User: My starting design is an antibody Fv against a transposase-associated domain-containing protein from Lamiales.

Target: MDKSWMCLADRRLPEYEDGVKNFLDFAYYSKQGSDKIRCPCKKCNNVCLRSRDNVEADLLEYGILQSYITWMLHGEEIDDSSNEKLDSDPLDGNDEGDE

Starting design: VH: EVKLEESGGGLVQPGGSMKLSCVASGFTFSDYYMNWVRQSPEKGLDWVAEILTDSDSSVTHYAESVKGRFTISRDDSKNSVYLQMNNLRPEDTGIYYCTPETLSEDYWGQGTLVTVSA VL: DVVMTQTPLSLPVSLGDQASISCRSSQSLLSRFAPYRRHWFLQKPGQSPKLLIYKASSLASGVPERFSGSGSGTDFTLKISRVEAEDLGVYFCSQTSSGTWTFGGGTKLEIK

Predicted structure:
Amino acid sequence: MDKSWMCLADRRLPEYEDGVKNFLDFAYYSKQGSDKIRCPCKKCNNVCLRSRDNVEADLLEYGILQSYITWMLHGEEIDDSSNEKLDSDPLDGNDEGDE
Amino acid sequence: EVKLEESGGGLVQPGGSMKLSCVASGFTFSDYYMNWVRQSPEKGLDWVAEILTDSDSSVTHYAESVKGRFTISRDDSKNSVYLQMNNLRPEDTGIYYCTPETLSEDYWGQGTLVTVSA
Amino acid sequence: DVVMTQTPLSLPVSLGDQASISCRSSQSLLSRFAPYRRHWFLQKPGQSPKLLIYKASSLASGVPERFSGSGSGTDFTLKISRVEAEDLGVYFCSQTSSGTWTFGGGTKLEIK
């Protein structure tokens, strides 16, 4: 997944705005927009739980954490770097902490 | 509480130079794009310049009317933004505000008056 | 170059009247995020501008419900359902984009 948009200094560029949309589509794949997720903006720092619209606004205003390169708290899996076997990890599509 | 204090304005002759300063408090200054906006009775509100965050502090933008004459800079360790104004013209007269770009809030100081007159 | 055309330039009212102020951008922001960059400000005599409406239609903190914002494309409108004395002053619309911030010319809301 291309995440080069996360480092853009100007968050009004189409590339950043498209990146925000792609993050939210990924994080909300199996969720409703009213469900709360951890907000990865620089202000919330993956601590605050917020709805889709609020996370969108926060990412536009404050910017995404540039160090948050693997979206593990939003369901992104880490491939085993040894890569000699496939482990089936459950996707965390049910983030119970959001409620 | 957010505070913005502009300073450095005054009377200057055409062709002169002046440096404005703005000191901010009450928010994480390094996370915000900073702008200078000026106001005169004849021209209303008129955006002057912006400087993006410190991860790429060389990224600046200027209104066409001030390009080549004005330079915006910031010092995040002092929570400050500056406007160096050179080759001033009478049309640069106005109250100069610094303000962060926000989407849901706004913060403005009292402004500092710049008068360019012979 | 984006030009914001704001009408009327002066709007005389009696207290309790409805008021409507229009703003037109010479360039539509077609991004789905364009509403986030459209604001309305009020400047009272002797004061700095203050945000009234952000995201085209959302009321800023402390702004009374008699204010509303609407619009799409190139046209947006500020309405006041019943003008009060504290509402008098100059109203500005604005729009931001990468590398520019554009204001309307202002509308003076004043007593008839």

Numbering each chain sequentially, how does the antibody sit?

Advisor: The structures and outcomes here are all computed from models of the interface, not measured. I label antibody residues heavy or light; unlabelled residues are the target's.

On a target loop, R12 forms salt bridges with heavy E50 and heavy E101, while heavy Y33 hydrogen-bonds to the backbone. On the helices, light F33, light Y36 and heavy L103 gather around L60, and light S31 and light R37 make polar contacts with E17.

User: Light S98 in CDR-L3 hydrogen-bonds to D10. Is light S98K beneficial, detrimental or neutral?

Advisor: Detrimental, by prediction. Lysine could complement D10's charge, but no reliable pose emerges. Its length may be unsuitable where serine makes a short hydrogen bond.

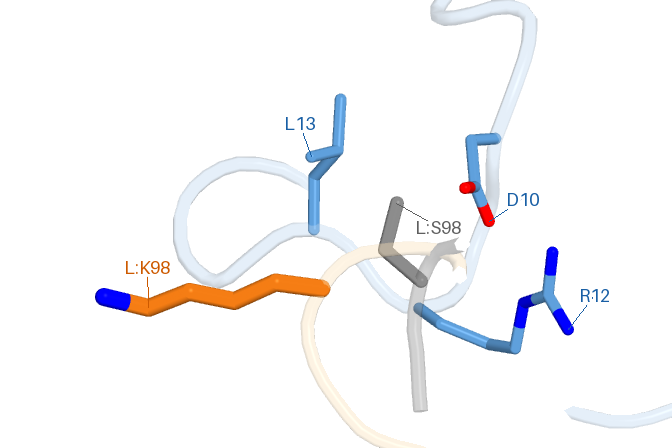
Light S98K near D10, R12 and L13, with the old side chain gray, the new one orange and target residues blue. These views use one predicted model apiece and draw its polar contacts as dashes; the text goes by what most predictions agree on, which may be fewer bonds.

User: Light F33 in CDR-L1 rests against E17, E56 and L60. Would light F33N destabilise the complex?

Advisor: Yes, that is the prediction, and the antibody's placement is uncertain. A small polar amide probably cannot replace the ring's nonpolar contact with L60.

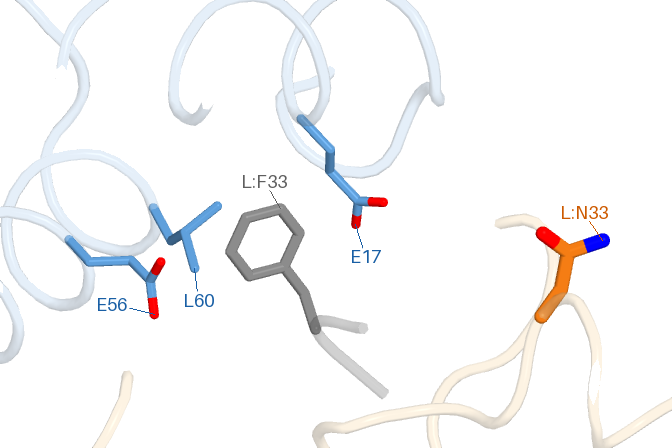
Light F33N overlaid on the earlier pose, with E17, E56 and L60.

User: Heavy T102 in CDR-H3 grazes E61. Does heavy T102S improve affinity when joined by light F33W, which enlarges that ring beside L60?

Advisor: No, predicted affinity drops, with no dependable pose. Tryptophan may fit poorly, but this design cannot separate the two mutations.

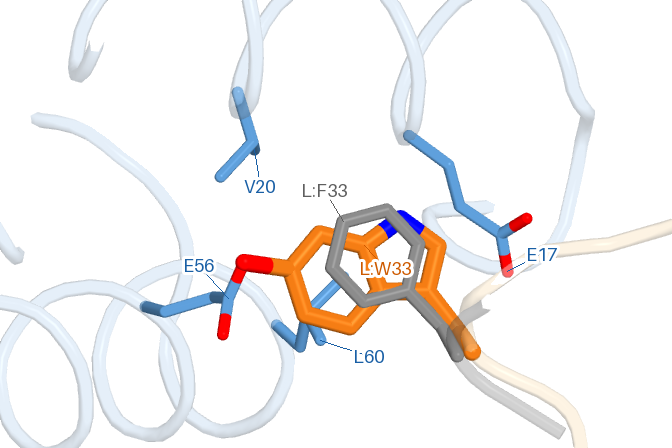
Light F33W with E17, V20, E56 and L60.

User: Heavy Y33 in CDR-H1 hydrogen-bonds to the A9 and R11 backbone and lies against R11 and R12. Light S97's backbone bonds to R12. Is binding better or worse with heavy Y33T/light S97I?

Advisor: Worse, as modelled, and the new contacts are unresolved. Threonine probably lacks tyrosine's reach, though the bulkier isoleucine could also disturb CDR-L3.

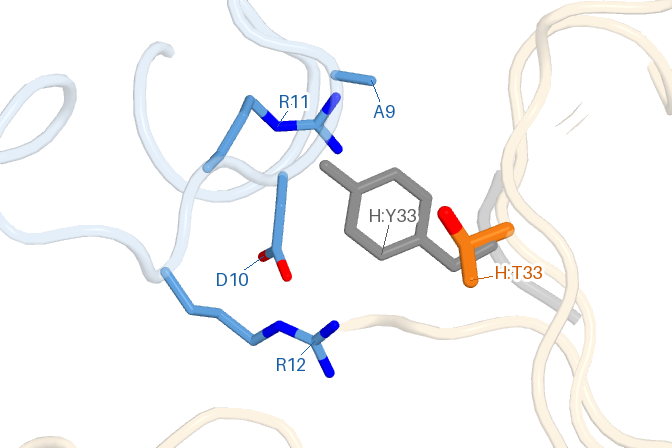
Heavy Y33T overlaid on the earlier pose, with A9 through R12.

User: Does light S98H, again replacing the serine bonded to D10, favour or disfavour binding?

Advisor: It is predicted to disfavour binding. The geometry is unclear, but histidine, like lysine, may be too large here.

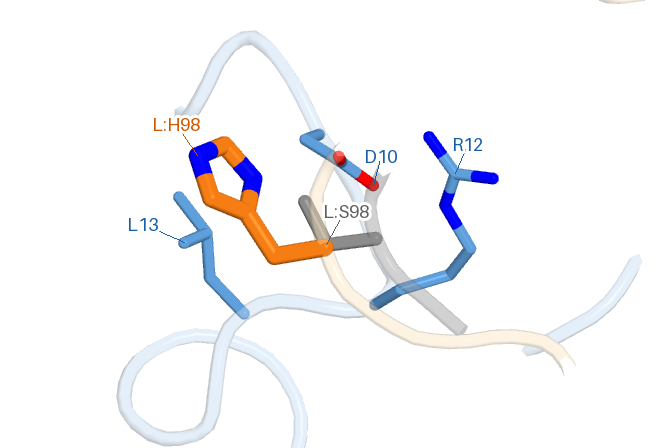
Light S98H with D10, R12 and L13.

User: Light Y36 in CDR-L1 hydrogen-bonds to E56 and covers E56, A57 and L60, while heavy T102 only brushes E61. How would you label heavy T102K/light Y36K?

Advisor: Detrimental in the prediction, without a settled pose. Nearby acids might welcome lysines, but perhaps not enough to repay losing the ring. Either mutation could contribute.

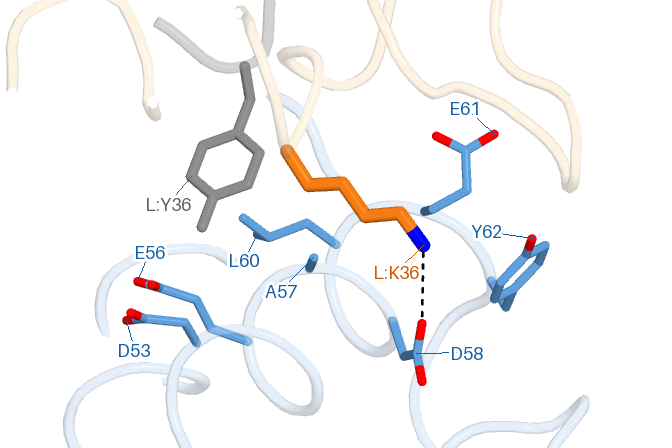
Light Y36K with target residues including E56, A57 and L60.

User: Light S98 bonds to D10, and light G99 skims D10 and R12. Would you expect light S98Y/G99E to destabilise the complex?

Advisor: Yes, I expect so. No trustworthy arrangement emerges, but added bulk and a new acid near D10 are both plausible causes.

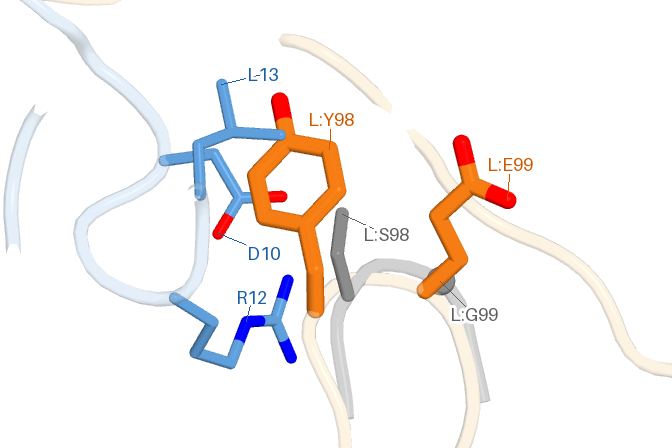
Light S98Y/G99E overlaid on the earlier pose, with D10, R12 and L13.

User: Heavy L103 in CDR-H3 nestles against L60 and E61, its backbone bonding to E61. Does heavy L103S improve affinity?

Advisor: No, computed affinity falls, and the pose is in doubt. Serine probably sacrifices hydrophobic contact with L60.

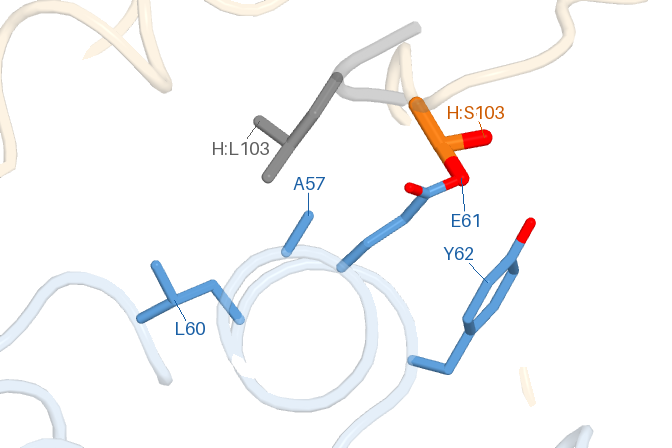
Heavy L103S with A57, L60, E61 and Y62.

User: Light Y36E changes only the tyrosine over E56, A57 and L60. Better or worse?

Advisor: Predicted binding is worse, so the starting design remains the current lead. The new contacts are uncertain. Glutamate may repel E56, but designs with either charge here lose, suggesting that the ring matters.

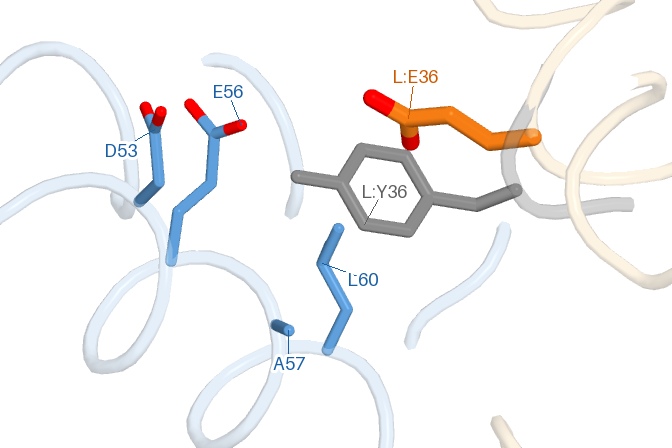
Light Y36E overlaid on the earlier pose, with D53, E56, A57 and L60.

User: Light R32 in CDR-L1 leans on K21. Does light R32I favour binding?

Advisor: It does in the model, and becomes the current lead. Isoleucine meets both E17 and K21, and light F33 now reaches V20. It probably suits the carbon stems of E17 and K21 while removing a positive charge beside the lysine.

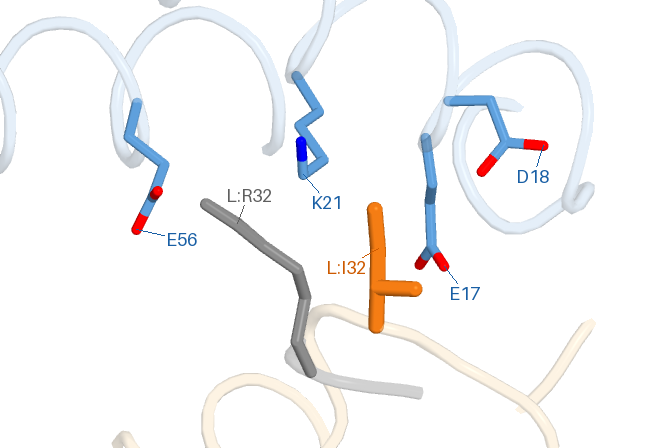
Light R32I with E17, D18, K21 and E56.

User: Heavy T53 in CDR-H2 has no consistent target contact. Which label fits heavy T53D?

Advisor: Beneficial, by prediction, so it is kept. The aspartate only grazes A9. Light I32 gains a backbone hydrogen bond to E17 and light S98 meets R12, while heavy Y32 loses its packing against Y62, and heavy Y33 against R11. These shifts do not clearly explain the gain, though an acid may suit the loop's arginines.

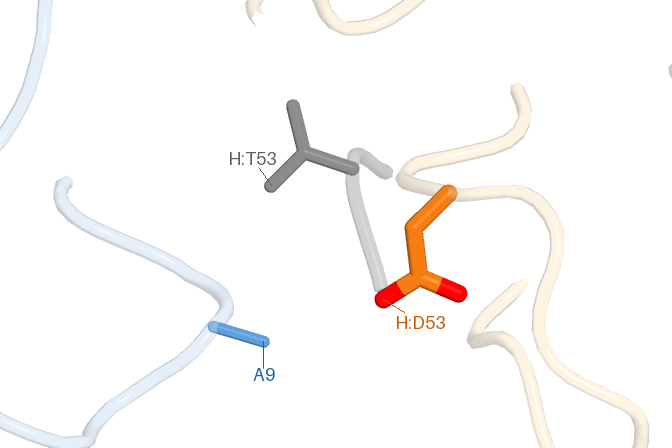
Heavy T53D with A9.

User: Heavy L52 in CDR-H2 touches D10, and heavy L103 touches L60 and E61. Would heavy L52F/L103Y destabilise the complex?

Advisor: Yes, it is modelled as less stable. Phenylalanine contacts A9 and D10, tyrosine retains L60 and E61, and heavy Y32 regains Y62. However, heavy Y33 and light S98 stop packing against R12, and light I32 loses its bond to E17. One or both rings may displace their neighbours.

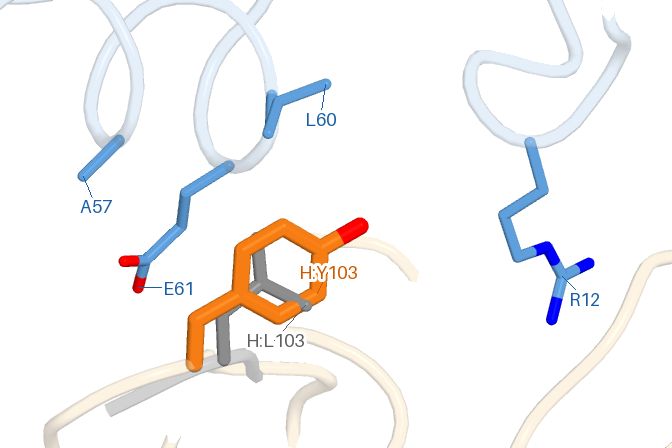
Heavy L103Y with R12, A57, L60 and E61.

User: Heavy D31 in CDR-H1 brushes R11, and light R37 in CDR-L1 forms a salt bridge with E17. Does heavy D31Y/light R37Y improve affinity?

Advisor: Yes, predicted affinity improves, and both mutations join the current lead. Heavy Y31 lies against K43 and Y62, and light Y37 against R12. Heavy Y32 picks up E61 and Y62, and heavy Y33 packs against R11 again. Broader aromatic contact seems to outweigh the lost bridge, though neither mutation can be credited alone.

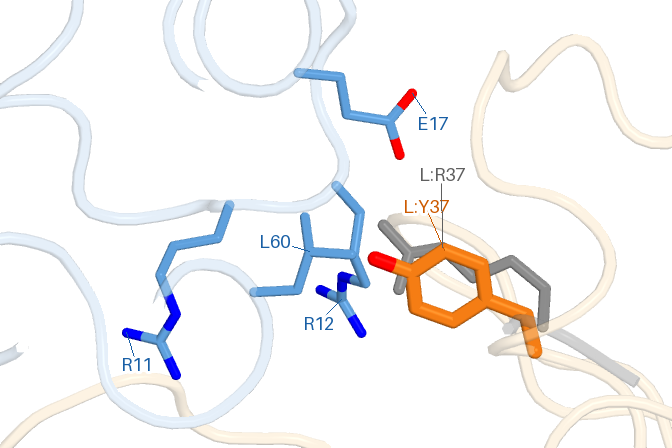
Light R37Y with R11, R12, E17 and L60.

User: Heavy T102 still skims E61. Is heavy T102N better or worse than the current lead?

Advisor: Neither; predicted binding is about equal, so threonine stays. Asparagine also just brushes E61, while light Y37 gains a hydrogen bond to E17 and heavy Y32 loses E61. The position seems peripheral.

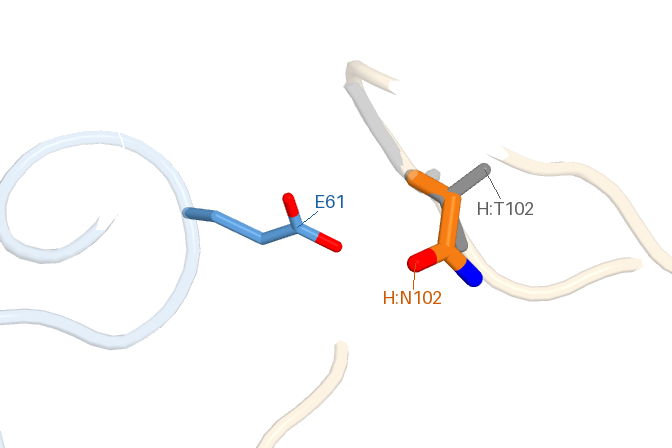
Heavy T102N with E61.

User: Light F33 now contacts E17, V20, E56 and L60. Does light F33W alone favour or disfavour binding?

Advisor: It disfavours binding in the prediction. Tryptophan keeps those partners and adds K21, so the contacts do not explain the loss. Since asparagine also loses, phenylalanine may have the more suitable size and shape.

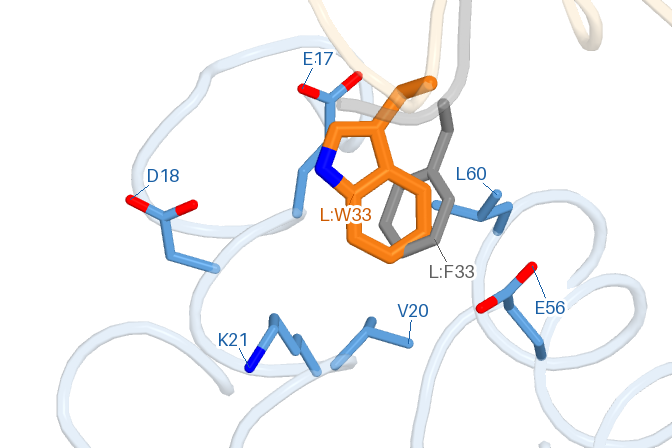
Light F33W with target residues including E17, V20, K21 and L60.

User: Light S31 in CDR-L1 hydrogen-bonds to E17, and light T96 in CDR-L3 makes no lasting target contact. Is light S31G/T96I beneficial, detrimental or neutral?

Advisor: Beneficial, as computed, and both are kept. Glycine hardly meets E17, and isoleucine hardly meets R12. Elsewhere, heavy D53 gains salt bridges with R11 and K42, while heavy Y32 loses E61. The antibody may settle differently, but which mutation drives that is unknown.

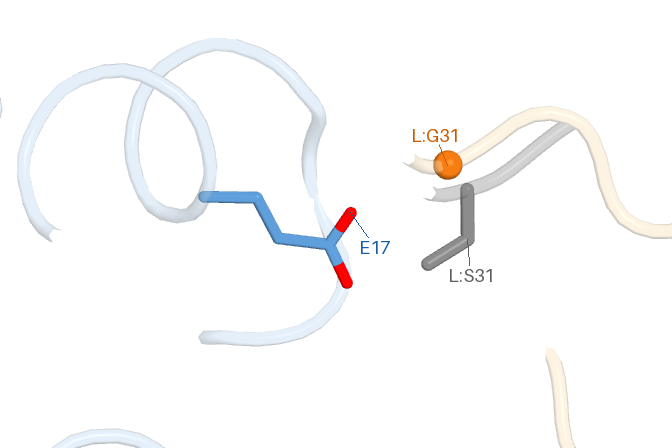
Light S31G with E17.

User: Which design is best overall?

Advisor: The one carrying heavy D31Y/T53D and light S31G/R32I/R37Y/T96I. It is predicted to bind far better than the start, with a confidently modelled interface.

Its sequence: VH: EVKLEESGGGLVQPGGSMKLSCVASGFTFSYYYMNWVRQSPEKGLDWVAEILDDSDSSVTHYAESVKGRFTISRDDSKNSVYLQMNNLRPEDTGIYYCTPETLSEDYWGQGTLVTVSA VL: DVVMTQTPLSLPVSLGDQASISCRSSQSLLGIFAPYYRHWFLQKPGQSPKLLIYKASSLASGVPERFSGSGSGTDFTLKISRVEAEDLGVYFCSQISSGTWTFGGGTKLEIK

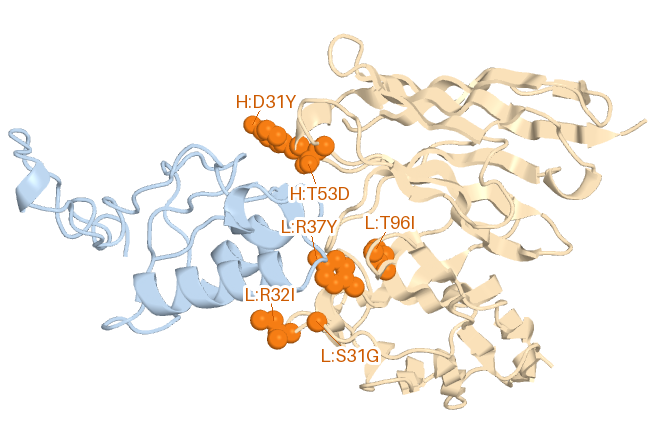
The whole final complex, with the target pale blue, the binder pale orange and side chains changed from the start as orange spheres.

User: What does this target want from a binder?

Advisor: The predictions favour hydrophobic cover around L60, from phenylalanine at light 33, tyrosine at light 36 and leucine at heavy 103, extended towards E17 and K21 by isoleucine at light 32.

At the basic loops, the favoured design combines acids and rings. Heavy E50 and heavy E101 pair with R12, and heavy D53 with R11 and K42. Heavy Y33 and light Y37 lie against R12, and heavy Y31 reaches K42, K43 and Y62. Light G31 and light I96 are supported only as a pair, as are heavy Y31 and light Y37.

The predictions also favour keeping a small serine at light 98 beside D10. They argue against bulk there, against tryptophan at light 33, and against small polar or charged replacements around L60, however inviting the neighbouring acids look.